Researcher: The target is a KTSC domain-containing protein from Paenibacillus: MQLSHEAQTLLDICWVNGDPRSTTFIIGEKTNFKGIEFKPNEETYNELLEYQSSSPRPYKIEKFGKFVNLTGRKVK

The starting binder is a nanobody, numbered sequentially along its chain: QVQLQESGGGLVQPGGSLRLSCAASGFTINDYLMNWVRQAPGEGREWVSSITNNKGTMYYADSVKGRFTIARDNVKNTLYLLMDSLKSDDTAVYYCARAPARVTDPRGGSISWGQGTQVTVSS

Folding the sequences together gives this model.
């Protein structure tokens, strides 16, 4: 599965030098990360939900209304 | 030291009103995404409302839009949920939640939760 730019950017935020991180985004709201503006949507969330099972970088994704928490998880 | 303490819940009849408070300590609420989330018995958590850091843009679930109002008092470091026209479907434990700023904060952080306050709407 190939991720969209928005989904890949969000996933990359959750891993810094091999260390898992957590972030929250709001569906349908423009945001800026390192000078790159993008707008995650419901499809962005669904991509990350589907990709979770095949990602070489494990993560947890939780959705509460429009806000989505994306948390990198450490591998044993 | 991060603490979120909800209050203001109670038993109320349909059509009634309540104001929930979430007193925050150990951080400045204006710097975070602040949220109300509720959970009815035997169900998953349901997002209710959010207010963004700094600008204070307010968001509501469709199920509460027009009936609930989120508010923030930066002087008292307290988050509010004003609930009007309450229905039995609003019965739940209401949690205050602090989330990391939107994706523009790459340092991340976990969601911090309060202990919850019970709201019961019953005739």
């Amino acid at each position: 599965m190939q991720l969209s730019h928005e989904a890949q950017t969000l996933l990359d935020i959750c891993w810094v030098n091999g260390d898992p991180r957590s972030t929250t985004f709001i569906i349908g709201e423009k945001t800026n990360f390192k000078g790159i503006e993008f707008k995650p949507n419901e499809e962005t969330y669904n991509e990350l939900l589907e990709y979770q099972s095949s990602s070489p970088r494990p993560y947890k994704i939780e959705k509460f209304g429009k806000f989505v928490n994306l948390t990198g998880r450490k591998v044993k | 030291q991060v603490q979120l303490q909800e209050s203001g819940g109670g038993l109320v009849q349909p059509g009634g009103s309540l104001r929930l408070s979430c007193a925050a300590s150990g951080f400045t609420i204006n710097d975070y995404l602040m949220n109300w989330v509720r959970q009815a018995p035997g169900e998953g958590r349901e997002w209710v409302s959010s207010i963004t850091n700094n600008k204070g843009t307010m968001y509501y679930a469709d199920s509460v839009k027009g009936r609930f109002t989120i508010a923030r008092d930066n002087v008292k470091n307290t988050l509010y949920l004003l609930m009007d026209s309450l229905k039995s479907d609003d019965t739940a434990v209401y949690y205050c939640a602090r989330a990391p700023a939107r994706v523009t904060d790459p340092r991340g952080g976990s969601i911090s939760w309060g202990q919850g306050t019970q709201v019961t709407v019953s005739s």

Where do they meet?

Modeller: Mostly along the target's strands. Binder L33 rests on target F67, binder W47 and I111 on target F64, and binder R45 forms a salt bridge with target E62. The CDR3 loop reaches target I13 and S22. All structures and binding outcomes here are computed, not measured.

Researcher: How does P106T/S110G in CDR3 alter the interaction?

Modeller: It is predicted to be greatly enhanced, and this mutant becomes the parent sequence. Where proline only grazed target R21, threonine lies against P20, R21 and T71. Binder G110 makes little contact. A more flexible loop may settle better, though neither mutation is tested alone.

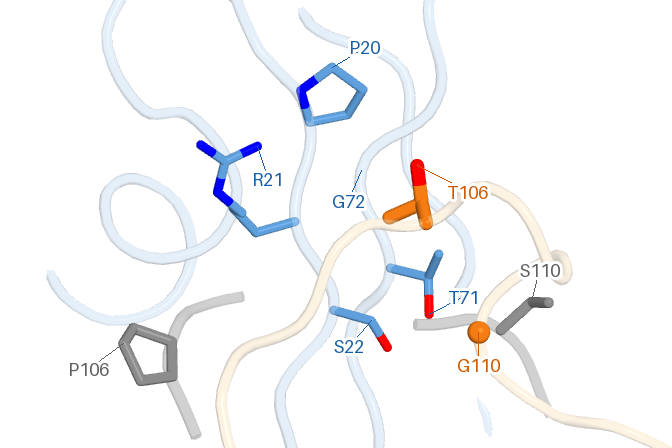
P106T/S110G near target P20, R21, S22 and T71, with old side chains gray, new ones orange and target residues blue. These views use one predicted model apiece and draw its polar contacts as dashes; some don't hold up in repeat predictions, and the text doesn't count them.

Researcher: Is V103G/T106S tolerated without loss of affinity?

Modeller: No, predicted affinity falls. Backbone hydrogen bonds to target T24 and S22 replace packing around R21, and binder A97 and A99 leave target F64. The new bonds apparently do not compensate.

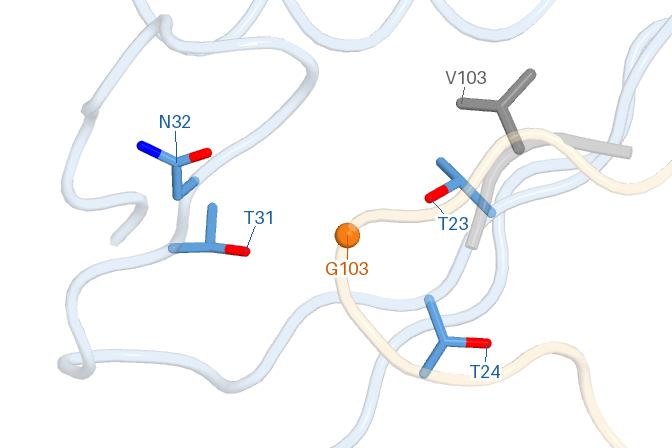
V103G beside target T23, T24 and T31.

Researcher: Up, down or flat after V103Q/T104Q/G109H/I111Q?

Modeller: Far down in the prediction, with no reliable pose to interpret. Binder I111 had covered target E62, F64 and N69, and polar glutamine may suit the aromatic ring poorly, but that is conjecture.

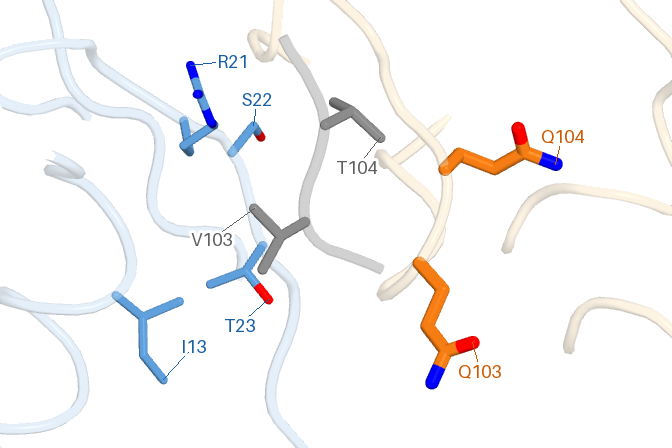
V103Q/T104Q overlaid on the parent's pose, near target I13, R21 and S22.

Researcher: Is binding enhanced by V103S/T106Q?

Modeller: No, modelled binding is greatly diminished. Serine hydrogen-bonds to target T31, and the mutated positions make backbone bonds along target S22 to T24. However, binder V37, A97 and A99 lose target F64, again suggesting a poor trade of nonpolar packing for polar contacts.

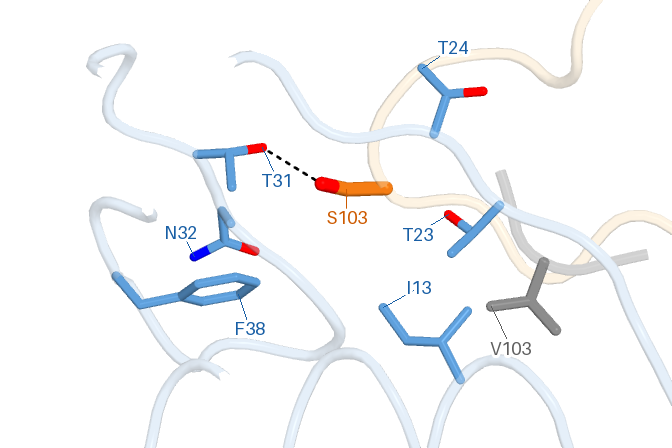
V103S beside target T23, T24 and T31.

Researcher: What does P100N/G109L do to the interaction?

Modeller: It weakens it, by prediction. Asparagine keeps the backbone bond to target T24 and adds hydrogen bonds to S22, while leucine, like glycine, only brushes target T71. Losing proline's rigidity, or binder A99's contact with target F64, may outweigh the gains.

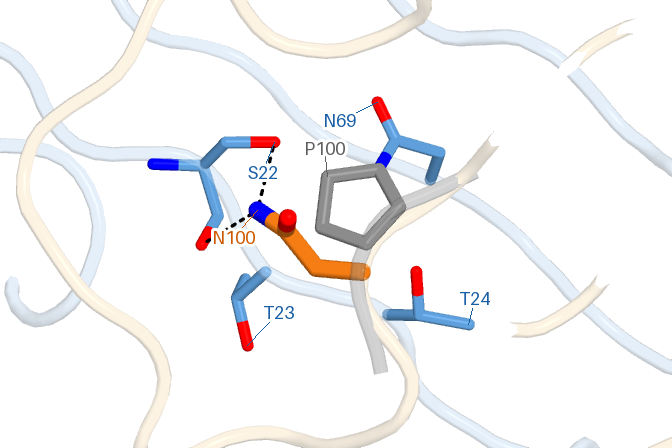
P100N near target S22, T23 and T24.

Researcher: Does affinity survive A97G/P100D?

Modeller: No, computed affinity drops sharply, and the binder cannot be placed with confidence. Glycine removes the methyl group that met target F64, and aspartate brings charge to a position beside target T24. Either could be costly.

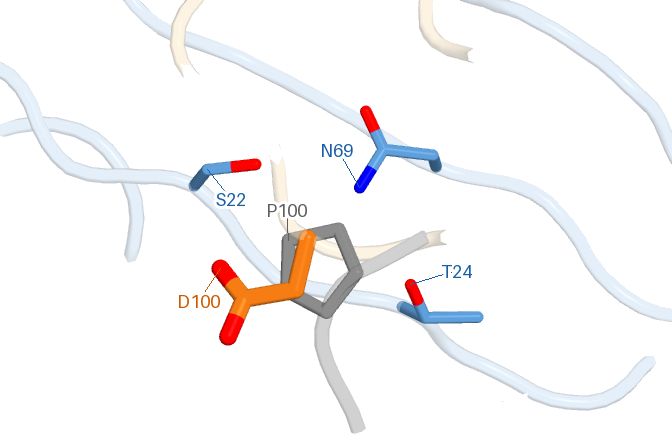
P100D overlaid on the parent's pose, near target S22, T24 and N69.

Researcher: Which way does binding go with T52D/R102Y/V103G/T104R?

Modeller: Steeply down, as modelled. Tyrosine reaches target I26 and the K30 backbone, but CDR2 position 52 lets go of target F67. Binder R45 also loses its salt bridge, and binder Y59 leaves target K66, so losses outside CDR3 may dominate.

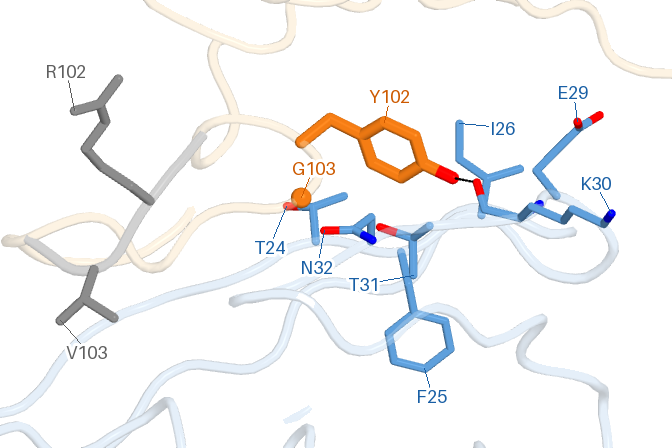
R102Y/V103G near target T24, I26, K30 and N32.

Researcher: Does T52I/V103G improve binding?

Modeller: No, predicted binding is diminished. Position 52 exchanges target F67 for a glancing contact with I26. Glycine bonds to the target T24 backbone, but valine's contact with target R21 goes, as does the packing of binder V37, A97 and A99 against target F64.

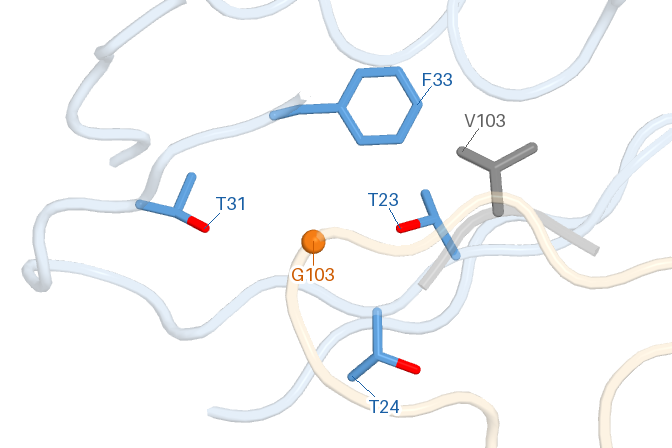
V103G near target T23, T24, T31 and F33.

Researcher: How does L33H/G110E change the interaction?

Modeller: It is expected to weaken. The CDR1 histidine keeps target F67 and adds T24, while glutamate remains peripheral. The cost may lie elsewhere: binder A97 and A99 lose target F64, and binder I111 loses target E62.

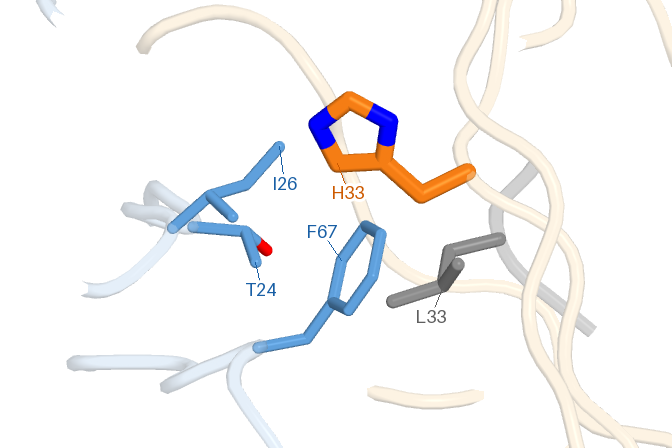
L33H beside target T24, I26 and F67.

Researcher: Is T104I/I111L tolerated?

Modeller: Yes, with predicted affinity about unchanged, so the parent sequence stays. Leucine covers target E62, F64 and N69 as isoleucine did, fitting their similar size and chemistry. Position 104 shifts its backbone bond from target S22 to T23.

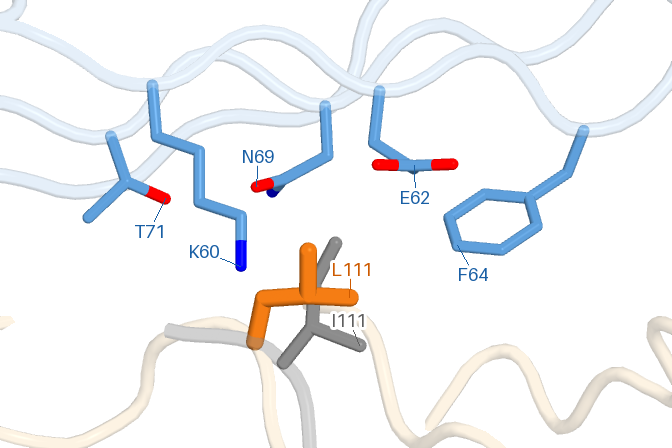
I111L against target E62, F64 and N69.

Researcher: Up, down or flat after R102L/T104Y/D105P/R107P?

Modeller: Up in the prediction, and all four mutations join the parent sequence. The three charged residues had hardly engaged. Now binder L102 lies against target T24, I26 and F67, binder P105 nestles among target I13, V16, R21 and F33, and binder P107 meets target R21. Tyrosine bonds through its backbone to target T23. Nonpolar side chains plausibly suit these largely hydrophobic patches, and prolines may stiffen the loop, but the credit belongs to the set.

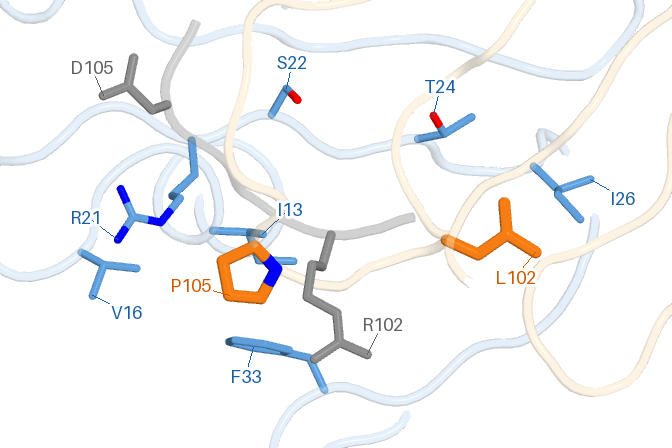
D105P and R102L near target I13, V16, R21, I26 and F33.

Researcher: Is binding enhanced by A101M/V103G?

Modeller: No, modelled binding declines. Both positions keep their backbone bonds to target T23 and T24. In this parent sequence, though, binder V103 touches target L10, F25, T31 and F33, and glycine gives that up. Binder L102 also leaves target F67.

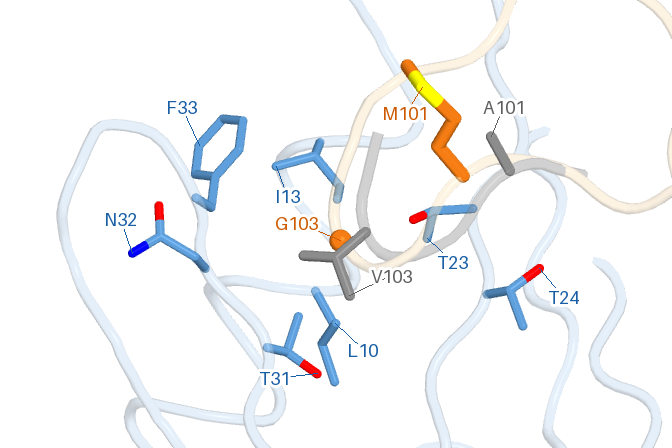
A101M/V103G near target L10, T23, T24 and F33.

Researcher: How does N54S/V103G affect the interaction?

Modeller: It is predicted to be much weaker. Neither residue at CDR2 position 54 holds the target steadily. Besides valine's packing, the binder loses backbone bonds from its A101 to target T23 and its T106 to target S22, suggesting a loosened loop.

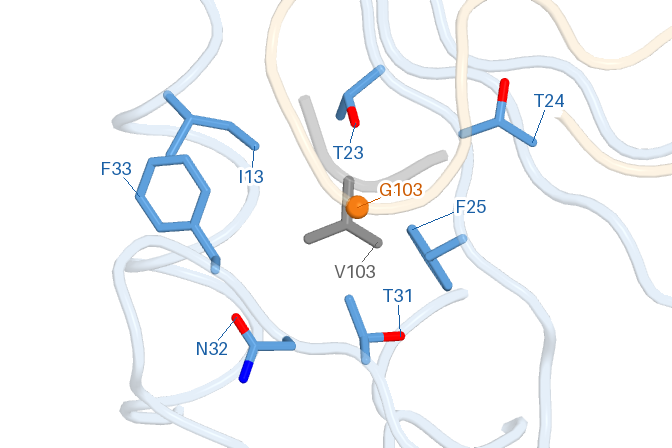
V103G near target T23, T24, F25 and F33.

Researcher: Is T52I/V103G tolerated in this newer parent sequence?

Modeller: No, computed affinity falls a long way. Isoleucine gains target F67 this time, but valine's packing disappears, binder A101 loses its backbone bonds to target T23 and T24, and binder Y59 leaves target I26.

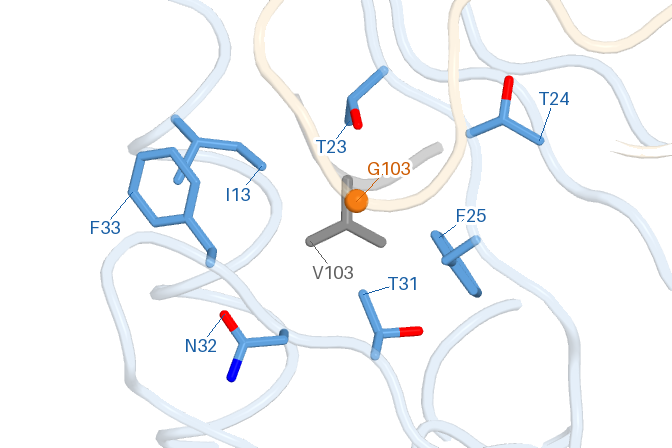
V103G beside target T24, F25 and T31.

Researcher: Does binding rise, fall or hold with V103G/I111V?

Modeller: It falls sharply, as modelled. The smaller residue at 111 still reaches target F64 and N69, while glycine retains only the backbone pairing with target T24. Binder L33 loses target F64 and binder W47 loses target F67, which may add to the cost.

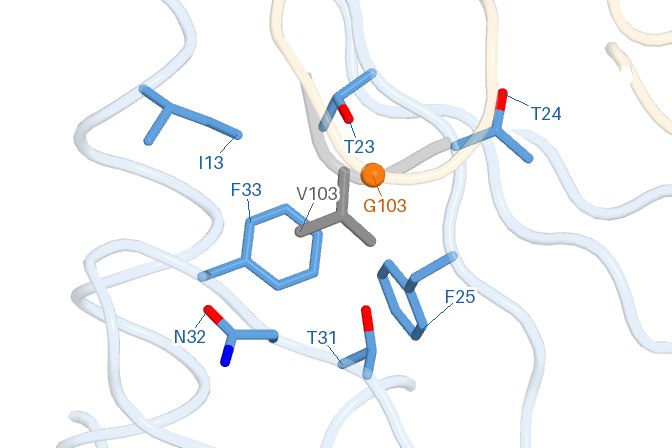
V103G with target T24, T31 and F33.

Researcher: Does S50T/A101Y strengthen binding?

Modeller: No, predicted binding is diminished. CDR2 position 50 still meets target F67, and tyrosine merely keeps alanine's backbone bonds. The harm may be indirect, as binder L33 and L102 lose target F64 and F67 respectively, and binder T106 loses its bond to target S22.

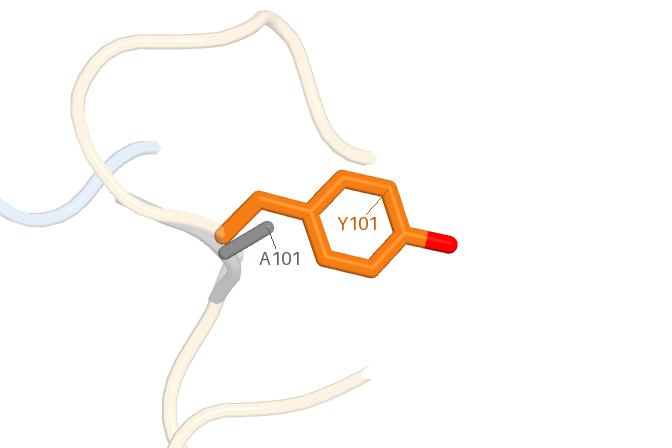
A101Y, with no target residue close enough to be drawn.

Researcher: How does Y59L/V103G alter the interaction?

Modeller: It is predicted to be enhanced, and both mutations are kept. The CDR2 tyrosine had touched target I26, E29, K66 and F67, whereas leucine meets only E29, without tyrosine's hydrogen bond. Glycine sheds valine's packing but holds the backbone bonds to target T23 and T24. Binder N35, R45 and W47 gain target F67, F64 and I26 respectively, though some other contacts go. Since the other V103G mutants all fare worse, the smaller residue at 59 may allow a better fit nearby, but neither mutation is isolated.

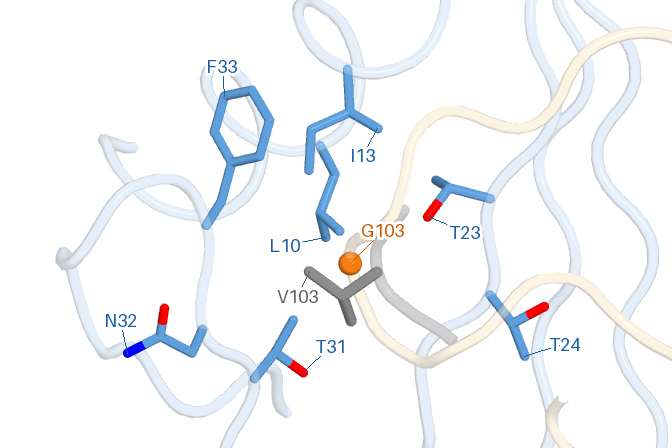
V103G near target L10, T23, T24 and F33.

Researcher: Which design is best overall?

Modeller: The one carrying Y59L/R102L/V103G/T104Y/D105P/P106T/R107P/S110G, which has a confidently modelled interface and is predicted to bind far better than the start: QVQLQESGGGLVQPGGSLRLSCAASGFTINDYLMNWVRQAPGEGREWVSSITNNKGTMLYADSVKGRFTIARDNVKNTLYLLMDSLKSDDTAVYYCARAPALGYPTPGGGISWGQGTQVTVSS

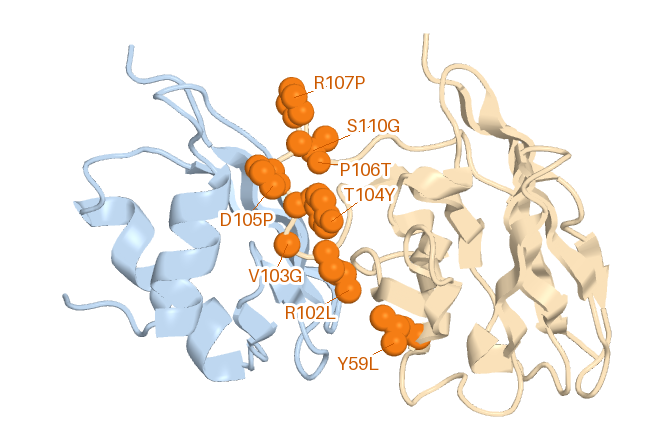
The final complex, with the target pale blue, the binder pale orange and side chains that differ from the start as orange spheres.

Researcher: What does this target want from a binder?

Modeller: The predictions favor a CDR3 whose backbone hydrogen-bonds along target S22 to T24, here through binder P100, G103, Y104 and T106. Around it they favor nonpolar side chains: leucine at 102 against target F25 and I26, proline at 105 against target I13, V16 and F33, and proline at 107 on target R21. They also favor covering target F64 and F67 with hydrophobic residues such as binder L33, W47, I111 and W113, while binder D62 pairs with target K66.

They disfavor mutants that gain polar contacts while giving up packing on those aromatic rings, and those that replace binder P100 with a polar residue or enlarge binder A101, although each comes with other mutations. Glycine at binder position 103 is favored only alongside Y59L, so it should not be assumed to help elsewhere.